# A nanobody against an alphaproteobacterial succinate dehydrogenase

Target, a succinate dehydrogenase sequence from Alphaproteobacteria: MPVSRTKSLLAIATLALSGCVAGESMMQETTRSLARTAVNGAANHYLPGVNVSPYTDCVINNAQTGELMQLAQYASAGANGATQAWPVVRTIASRPEATQCLIQSLSATDLLKVGGASL

Starting nanobody: QVQLQESGGGLVQAGGSLRLSCAASGRTQNIIPMGWFRQAPGKEREFVAAIRWSDSSTNYADSVKGRFTISRDNAKNTVYLQMNSLKPEDTAVYYCAALAKSGLTRGESYWGQGTQVTVSS

Structure prediction before any mutation:
């Protein structure tokens, strides 16, 4: 009795539903990954010598969904990406929650560099 | 605003010592770190040492570790840089820097005007 073919059709339907949920999760993770790339690029350009990983974490974790999508677009913008991303990064970083994250996460050295390196 | 005043620079023989001071005045209540940078002629400004105000934790550039010590005096809002075993490559203008919480949101640090350190061979 070939019950396995009926199970295969159910498995395909299950994979389709899992694919939609997995596809949405992959899109959210892809968006955050691209946004992180854009923030890292902007931080490397405007804050040379800073350990960008904790800076980027504070920015990404305090970004709005629309800002993550904007930043993700700038990751694929090539050479102009850092310049386009920087104003969005500065807006996020100036929020009270992001500022507190930076104070807690950055070394004394990196805090001084963030405050004065490019200004 | 915060004003920073450096002192203690000068001319010293290689192997000698100097102690730099930086006094902060004005609105100093929200200083987060203070530190020192230096700039030799024709070179970019480089980090030397920093101290976090809340817990006195310190960071040093690799080129000065073991020779320089940063410290602070909370009663006077002053940081010090003790420079031992000085080398000719330590010759530079030394700048004090501070960051206040409001400066972090605006991307602004406060800087002194600098003090010259010259190490002769």
């Amino acid at each position: 009795m070939p019950v396995s073919r009926t199970k295969s059709l159910l498995a395909i339907a299950t994979l389709a539903l899992s694919g939609c949920v997995a596809g949405e999760s992959m899109m959210q993770e892809t968006t955050r990954s691209l946004a992180r790339t854009a923030v890292n690029g902007a931080a490397n350009h405007y804050l040379p010598g800073v350990n960008v990983s904790p800076y980027t974490d504070c920015v990404i974790n305090n970004a709005q969904t629309g800002e993550l999508m904007q930043l993700a677009q700038y990751a694929s913008a090539g050479a102009n990406g850092a310049t386009q991303a920087w104003p969005v990064v500065r807006t996020i970083a100036s929020r009270p929650e992001a500022t507190q994250c930076l104070i807690q996460s950055l070394s004394a050295t990196d805090l001084l560099k963030v405050g004065g390196a490019s200004l | 605003q915060v004003q920073l005043q450096e002192s203690g620079g000068g001319l010293v023989q290689a192997g000698g010592s100097l102690r730099l001071s930086c006094a902060a005045s004005g609105r100093t209540q929200n200083i987060i770190p203070m530190g020192w940078f230096r700039q030799a002629p024709g070179k970019e400004r480089e980090f030397v040492a920093a101290i976090r105000w809340s817990d006195s934790s310190t960071n040093y550039a690799d080129s000065v570790k073991g020779r320089f010590t940063i410290s602070r005096d909370n009663a006077k809002n002053t940081v010090y840089l003790q420079m031992n075993s000085l080398k000719p490559e330590d010759t530079a203008v030394y700048y004090c820097a501070a960051l206040a919480k409001s400066g972090l949101t605006r991307g602004e640090s406060y800087w002194g005007q600098g003090t010259q350190v010259t190490v002769s061979s």

The site is a largely helical stretch near the target's C-terminus. The nanobody's Ile32 and Lys101 lie against target Ile103, while its Pro33, Phe37, Phe47, Ala50 and Leu99 cover a patch running from target Ala108 to Lys113. In CDR2, Arg52 and Asn59 supply hydrogen bonds, mostly to the target's backbone. Residues are numbered sequentially along each chain, not by an antibody scheme.

All structures here are predictions, and the effect of each mutation is computed rather than measured. Each mutant is made from, and compared with, the best design so far, called the incumbent.

## CDR3 along the target's helices

R106E/S109L scores below the starting design. Binder Arg106 has no stable contact to lose, whereas Ser109 hydrogen-bonds to the backbone of target Gly116, which a leucine side chain cannot do. The mutant cannot be placed reliably on the target, so either that substitution or the charge reversal could be responsible.

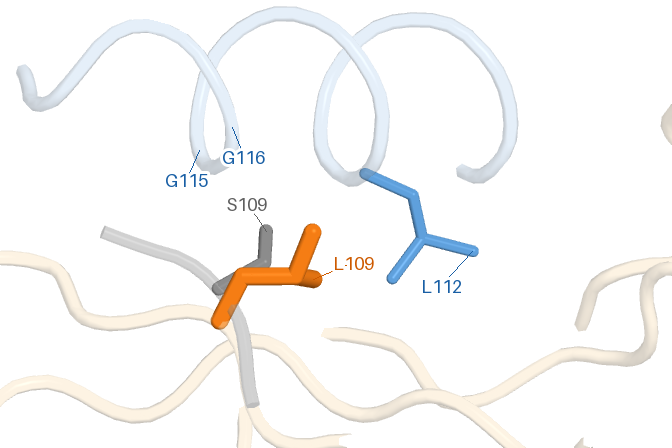
S109L beside target Leu112, Gly115 and Gly116, with the old side chain gray, the new one orange and target residues blue. These views use one predicted model apiece and draw its polar contacts as dashes; only those that persist from model to model count as bonds in the text.

A97P/G107L brings a predicted gain and becomes the incumbent. Both CDR3 positions previously only grazed the target. Now Pro97 rests on target Leu112, and Leu107 reaches target Thr99 and Ile103. The added nonpolar contact plausibly outweighs what the binder gives up: Lys101 leaves target Ile103, and Asn59 and Ser109 lose hydrogen bonds to the backbone of target Ala108 and Gly116, respectively.

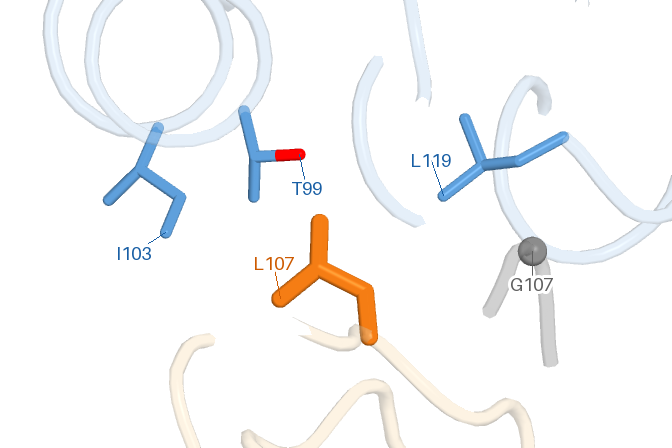
G107L with target Thr99, Ile103 and Leu119, the old binder overlaid on the new pose.

P97L/S109K scores far below the incumbent. Binder position 97 still meets target Leu112, and position 109 still meets target Gly115, so the contacts do not explain the loss. Crowding at the base of CDR3 is one possibility, and a charge against uncharged surface is another.

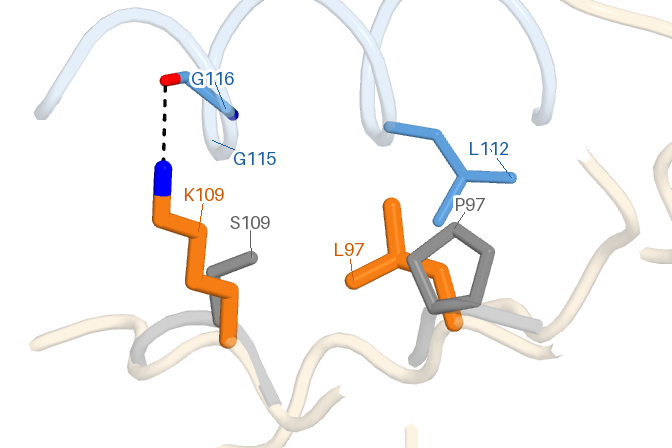
S109K and P97L near target Leu112, Gly115 and Gly116.

I51V/P97A/L99A is predicted to bind more weakly. Binder position 51 stays marginal, Ala97 draws back from target Leu112, and Ala99 touches that leucine instead of target Leu111. Binder Ser109 gains hydrogen bonds, but Phe47, Asn59 and Leu107 all shed contacts. Shortening Leu99 may remove a support that seats the rest of the interface.

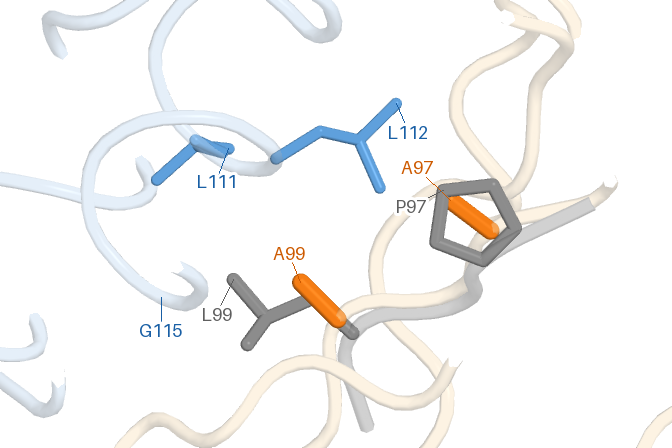
L99A and P97A with target Leu111, Leu112 and Gly115.

P97A/T105S/S109L scores above the incumbent and replaces it. Binder Thr105 simply lay against target Pro96. The smaller Ser105 nestles against both Arg95 and Pro96, hydrogen-bonds to the backbone of target Ser94, and uses its own backbone to bond with target Thr99. Binder Leu109 keeps the contact with target Gly115, and Asn59 adds bonds to the backbone of target Ala108 and Thr109.

The serine is a tempting explanation, although it is not tested alone. Both P97A and S109L appeared earlier in losing mutants, a reminder that a combined result cannot be assigned to each of its parts.

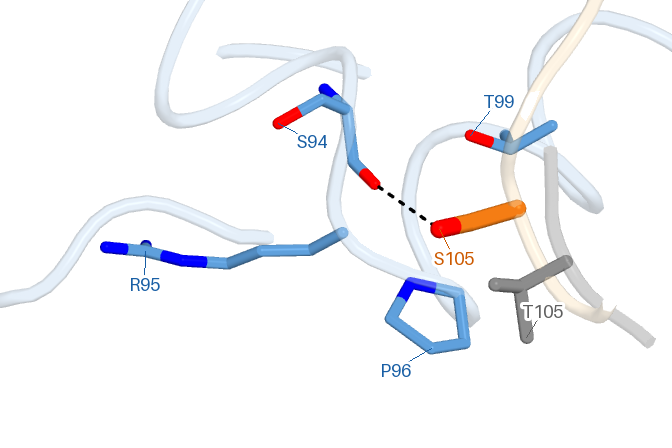
T105S among target Ser94, Arg95, Pro96 and Thr99.

## CDR2 and the flanks of CDR3

I51R/N59Y gives a large predicted loss. Binder Arg51, like the isoleucine, hardly reaches target Ala108. Tyr59 lies on target Ser107 and Ala108 but makes none of the asparagine's hydrogen bonds to Ala108 and Thr109. A short amide can both donate and accept bonds close to the target's backbone, which probably suits this spot better than a ring.

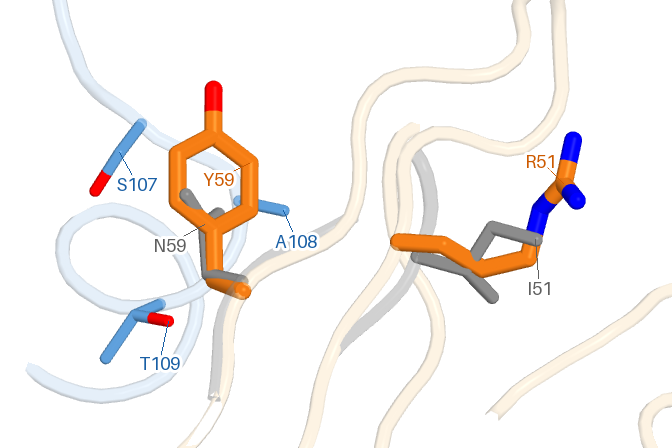
N59Y and I51R near target Ser107, Ala108 and Thr109.

D55S/K101R scores about level with the incumbent, which stays. Binder position 55 makes no lasting contact as either residue. Arg101 trades the lysine's packing on target Ile103 for a hydrogen bond to target Gln100, apparently an even exchange.

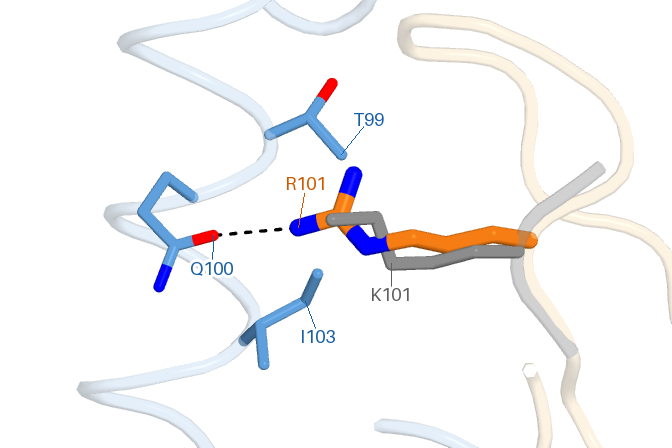
K101R with target Thr99, Gln100 and Ile103.

A97I/S105F falls far below the incumbent. Binder Ile97 makes fuller contact with target Leu112, but Phe105 retains only target Pro96, losing the serine's hydrogen bonds and its contact with Arg95. The ring is probably too large to sit where the serine does, and the isoleucine may add to the cost.

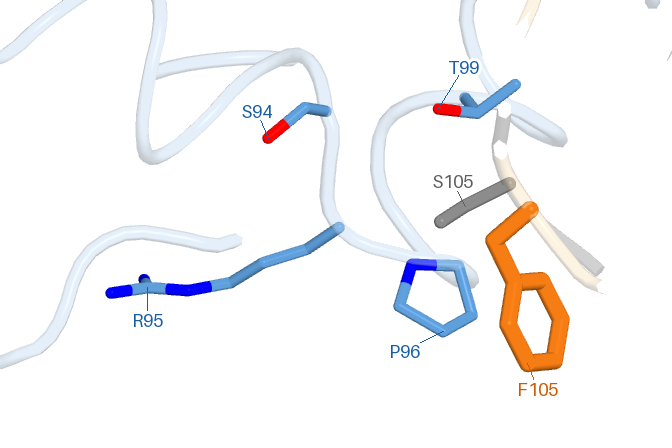
S105F beside target Ser94, Arg95, Pro96 and Thr99.

A97L/L107F is predicted to bind much more weakly. It enlarges both the alanine near target Leu112 and the leucine resting on target Thr99. No dependable pose emerges, so overfilling of either space is only a conjecture.

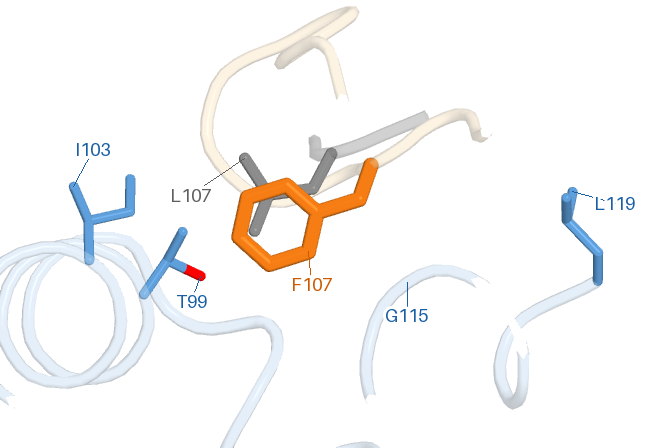
L107F with target Thr99, Ile103, Gly115 and Leu119.

I51F/L99F also produces a large predicted loss. Binder Ile51 is peripheral to the site, whereas Leu99 sits against target Leu111, where a rigid ring may fit less well. The mutant's placement is too uncertain to confirm this.

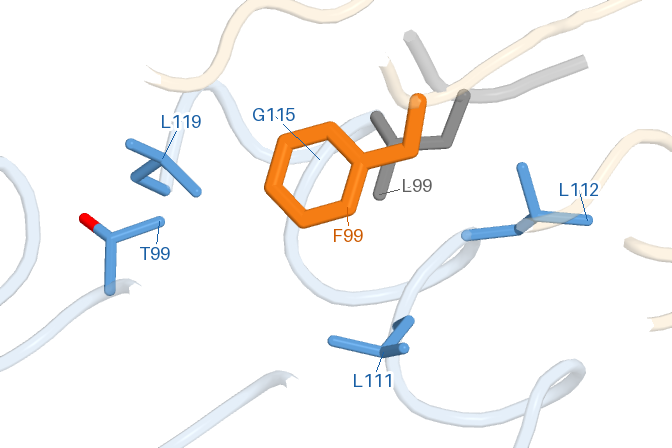
L99F amid target Thr99, Leu111, Leu112, Gly115 and Leu119.

A97I/A98S scores far below the incumbent. Binder Ile97 again presses on target Leu112, while position 98 remains at its fringe, so no lost contact accounts for the result. However, every mutant with leucine or isoleucine at 97 has fared badly. This suggests that the base of CDR3 has room for alanine or proline and little more.

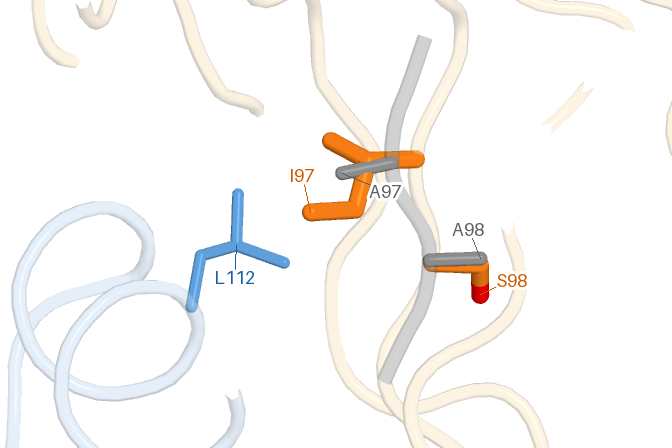
A97I and A98S next to target Leu112.

## The middle of CDR3

With S105L/L107F, the prediction is for much weaker binding. Binder Phe107 touches target Ile103 as well as Thr99, but Leu105 keeps only target Pro96 from the serine's network. Any benefit from the ring's wider reach fails to rescue the pair.

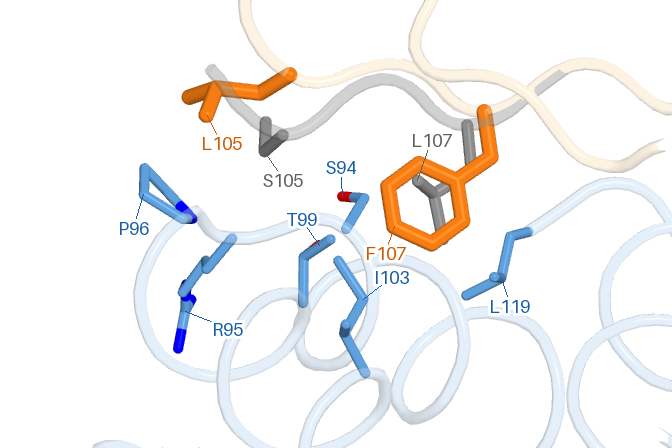
S105L and L107F with target Ser94, Arg95, Pro96, Thr99, Ile103 and Leu119.

L99M/S105L likewise scores far below the incumbent. Binder Met99 extends beyond target Leu111 to Leu112 and Gly115, yet Leu105 again forfeits the serine's hydrogen bonds, and Asn59 loses its bond to the backbone of target Thr109. Suspicion falls on Leu105, which this mutant shares with the previous one.

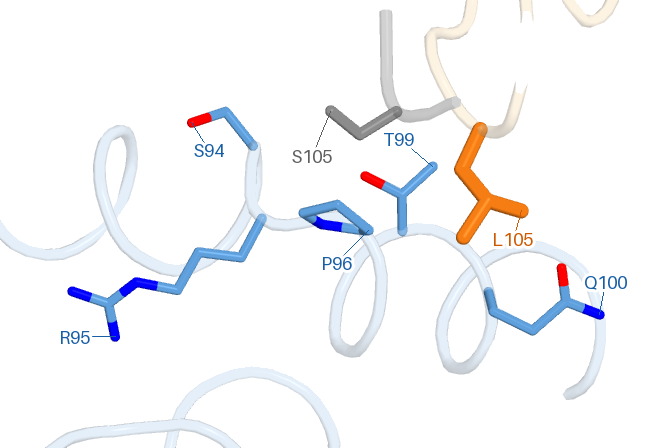
S105L near target Ser94, Arg95, Pro96, Thr99 and Gln100.

M34L/L99M/S105E brings a large predicted loss. Binder position 34, in CDR1, only brushes target Leu112 before and after, and Met99 spreads out as it did before. Glu105 touches just target Pro96 and forms no salt bridge with the adjacent Arg95. Aromatic, aliphatic and acidic replacements of Ser105 have now all accompanied steep declines, which points to size as the common problem.

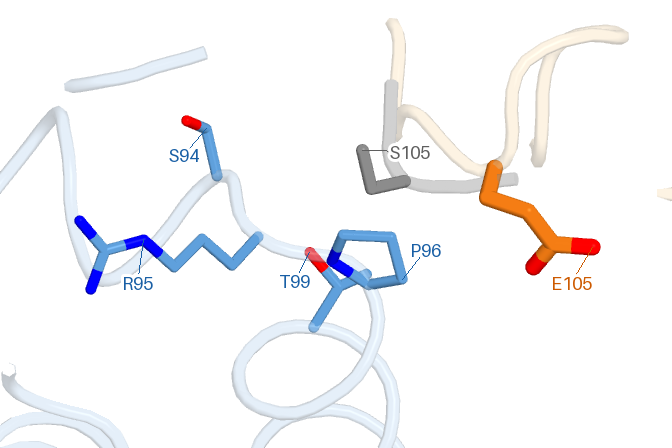
S105E with target Ser94, Arg95, Pro96 and Thr99.

K101R/S105T makes no appreciable difference to the prediction, and the incumbent is retained. Binder Arg101 again bonds to target Gln100, and Leu107 picks up target Ile103. Thr105, like the larger replacements, contacts only target Pro96. Unless the other changes compensate, the serine's hydrogen bonds are therefore dispensable, and a small side chain matters more.

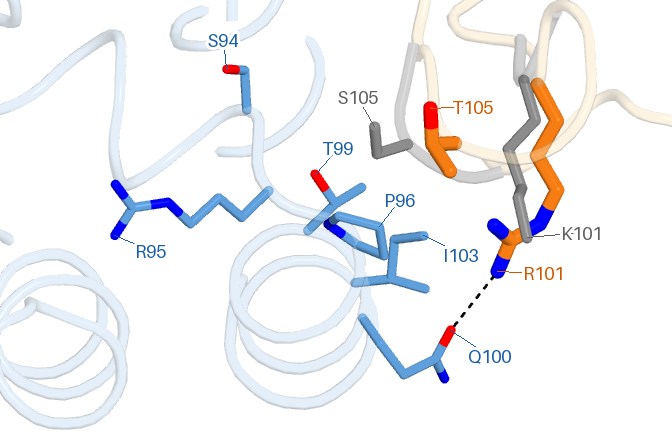
S105T and K101R alongside target Ser94, Arg95, Pro96, Thr99, Gln100 and Ile103.

## CDR2 and the surroundings of the leucine patch

W53I/S102L is predicted to bind more tightly and is carried forward. Neither position 53 in CDR2 nor position 102 in CDR3 holds a contact with the target, before or after mutation. The contacts thus leave the gain unexplained, though an indirect effect on loop shape is conceivable.

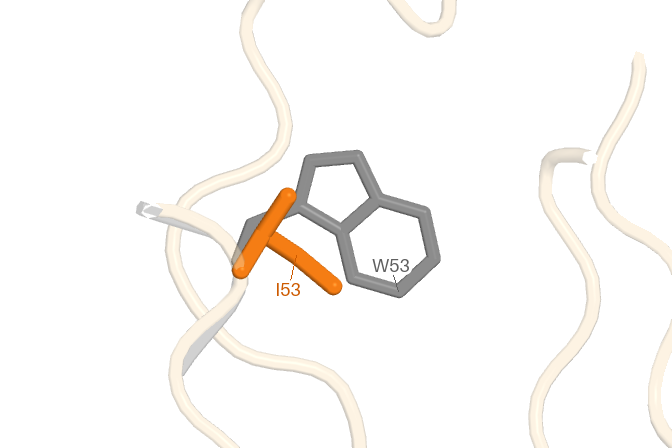
W53I, with no target residue near enough to be shown.

R52W/N59H scores far below the new incumbent and yields no trustworthy pose. Binder Arg52 ordinarily hydrogen-bonds to the backbone of target Ile103 and Leu106, while Asn59 holds target Ala108 and Thr109. Rings are unlikely to reproduce the reach and geometry of these polar anchors, though their separate costs are unknown.

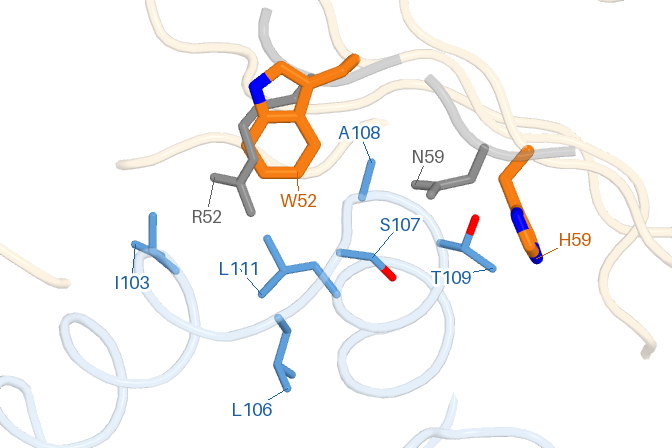
R52W and N59H with target Ile103, Leu106, Ser107, Ala108, Thr109 and Leu111.

G35D/L107W leads to a large predicted loss, again without a reliable placement. Binder Asp35 would put a charge near target Leu112. Trp107 would have to fit where the incumbent's leucine lies among target Thr99, Ile103 and Leu119. Either could be disruptive, and the two mutants containing Phe107 also fared badly.

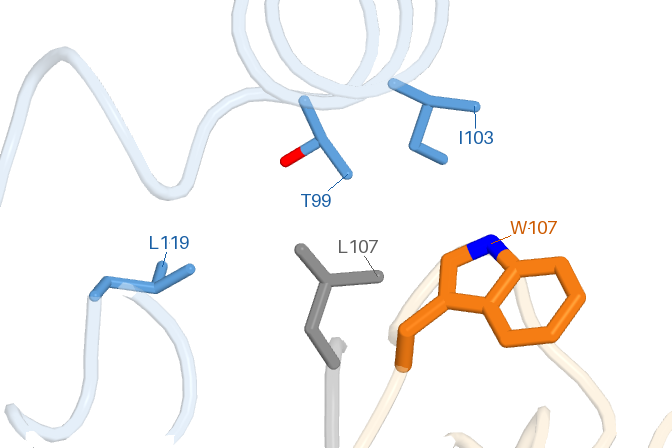
L107W near target Thr99, Ile103 and Leu119, the mutant overlaid on the earlier design's pose.

L99K/L109S is predicted to bind more weakly than the incumbent. Binder Lys99 hydrogen-bonds to the backbone of target Leu111 and Val114 and touches Leu112, but gives up the leucine's packing on Leu111. Ser109 only skims target Gly115 and Gly116, and binder Ser105 loses target Arg95. The new bonds apparently do not repay the lost packing and the cost of bringing a charge into a nonpolar patch.

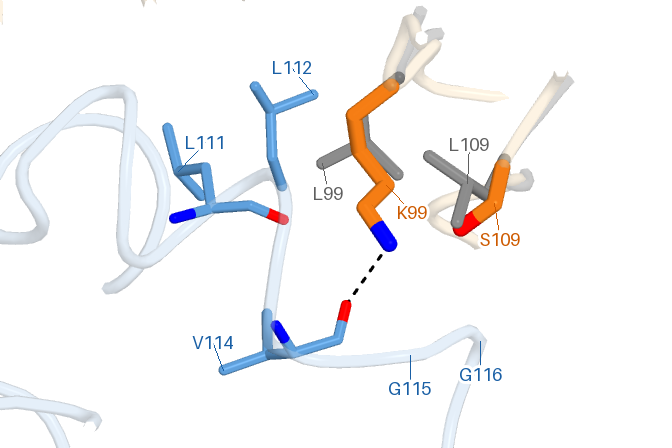
L99K and L109S with target Leu111, Leu112, Val114, Gly115 and Gly116.

## What the target wants

The best design is the W53I/S102L mutant, which carries W53I/S102L/T105S/G107L/S109L relative to the start. It scores far above the starting nanobody, and its interface is predicted with confidence.

Final nanobody: QVQLQESGGGLVQAGGSLRLSCAASGRTQNIIPMGWFRQAPGKEREFVAAIRISDSSTNYADSVKGRFTISRDNAKNTVYLQMNSLKPEDTAVYYCAALAKLGLSRLELYWGQGTQVTVSS

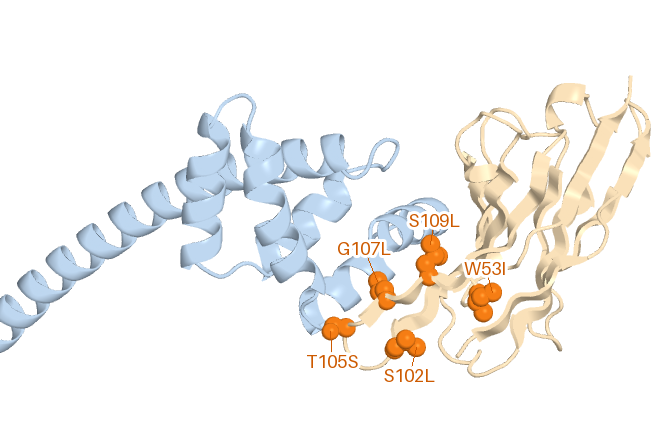
The final complex, target pale blue and binder pale orange, with side chains that differ from the start shown as orange spheres.

The predictions favor nonpolar cover for the target's helices. Binder Pro33, Phe37, Phe47 and Ala50 lie over the patch from target Ala108 to Lys113, and Ile32 covers target Ile103. CDR3 does best with leucines: Leu99 on target Leu111, Leu104 on Pro96, Leu107 on Thr99, Ile103 and Leu119, and Leu109 on Gly115. Binder Ile53 and Leu102 are favored as a pair, for reasons the contacts do not reveal.

Polar residues are preferred where they meet the target's backbone, with binder Arg52 at target Ile103 and Leu106, and binder Asn59 at target Ala108 and Thr109. Binder position 105 calls for a small residue, serine or threonine, beside target Pro96. Position 101 accepts lysine or arginine near target Gln100.

The predictions argue against bulk at binder positions 97 and 105, aromatic rings at 52, 59, 99 and 107, and a shortened or charged side chain at 99. Because every mutant combines changes, the warnings that recur with different partner mutations, especially those at 97 and 105, deserve the most weight.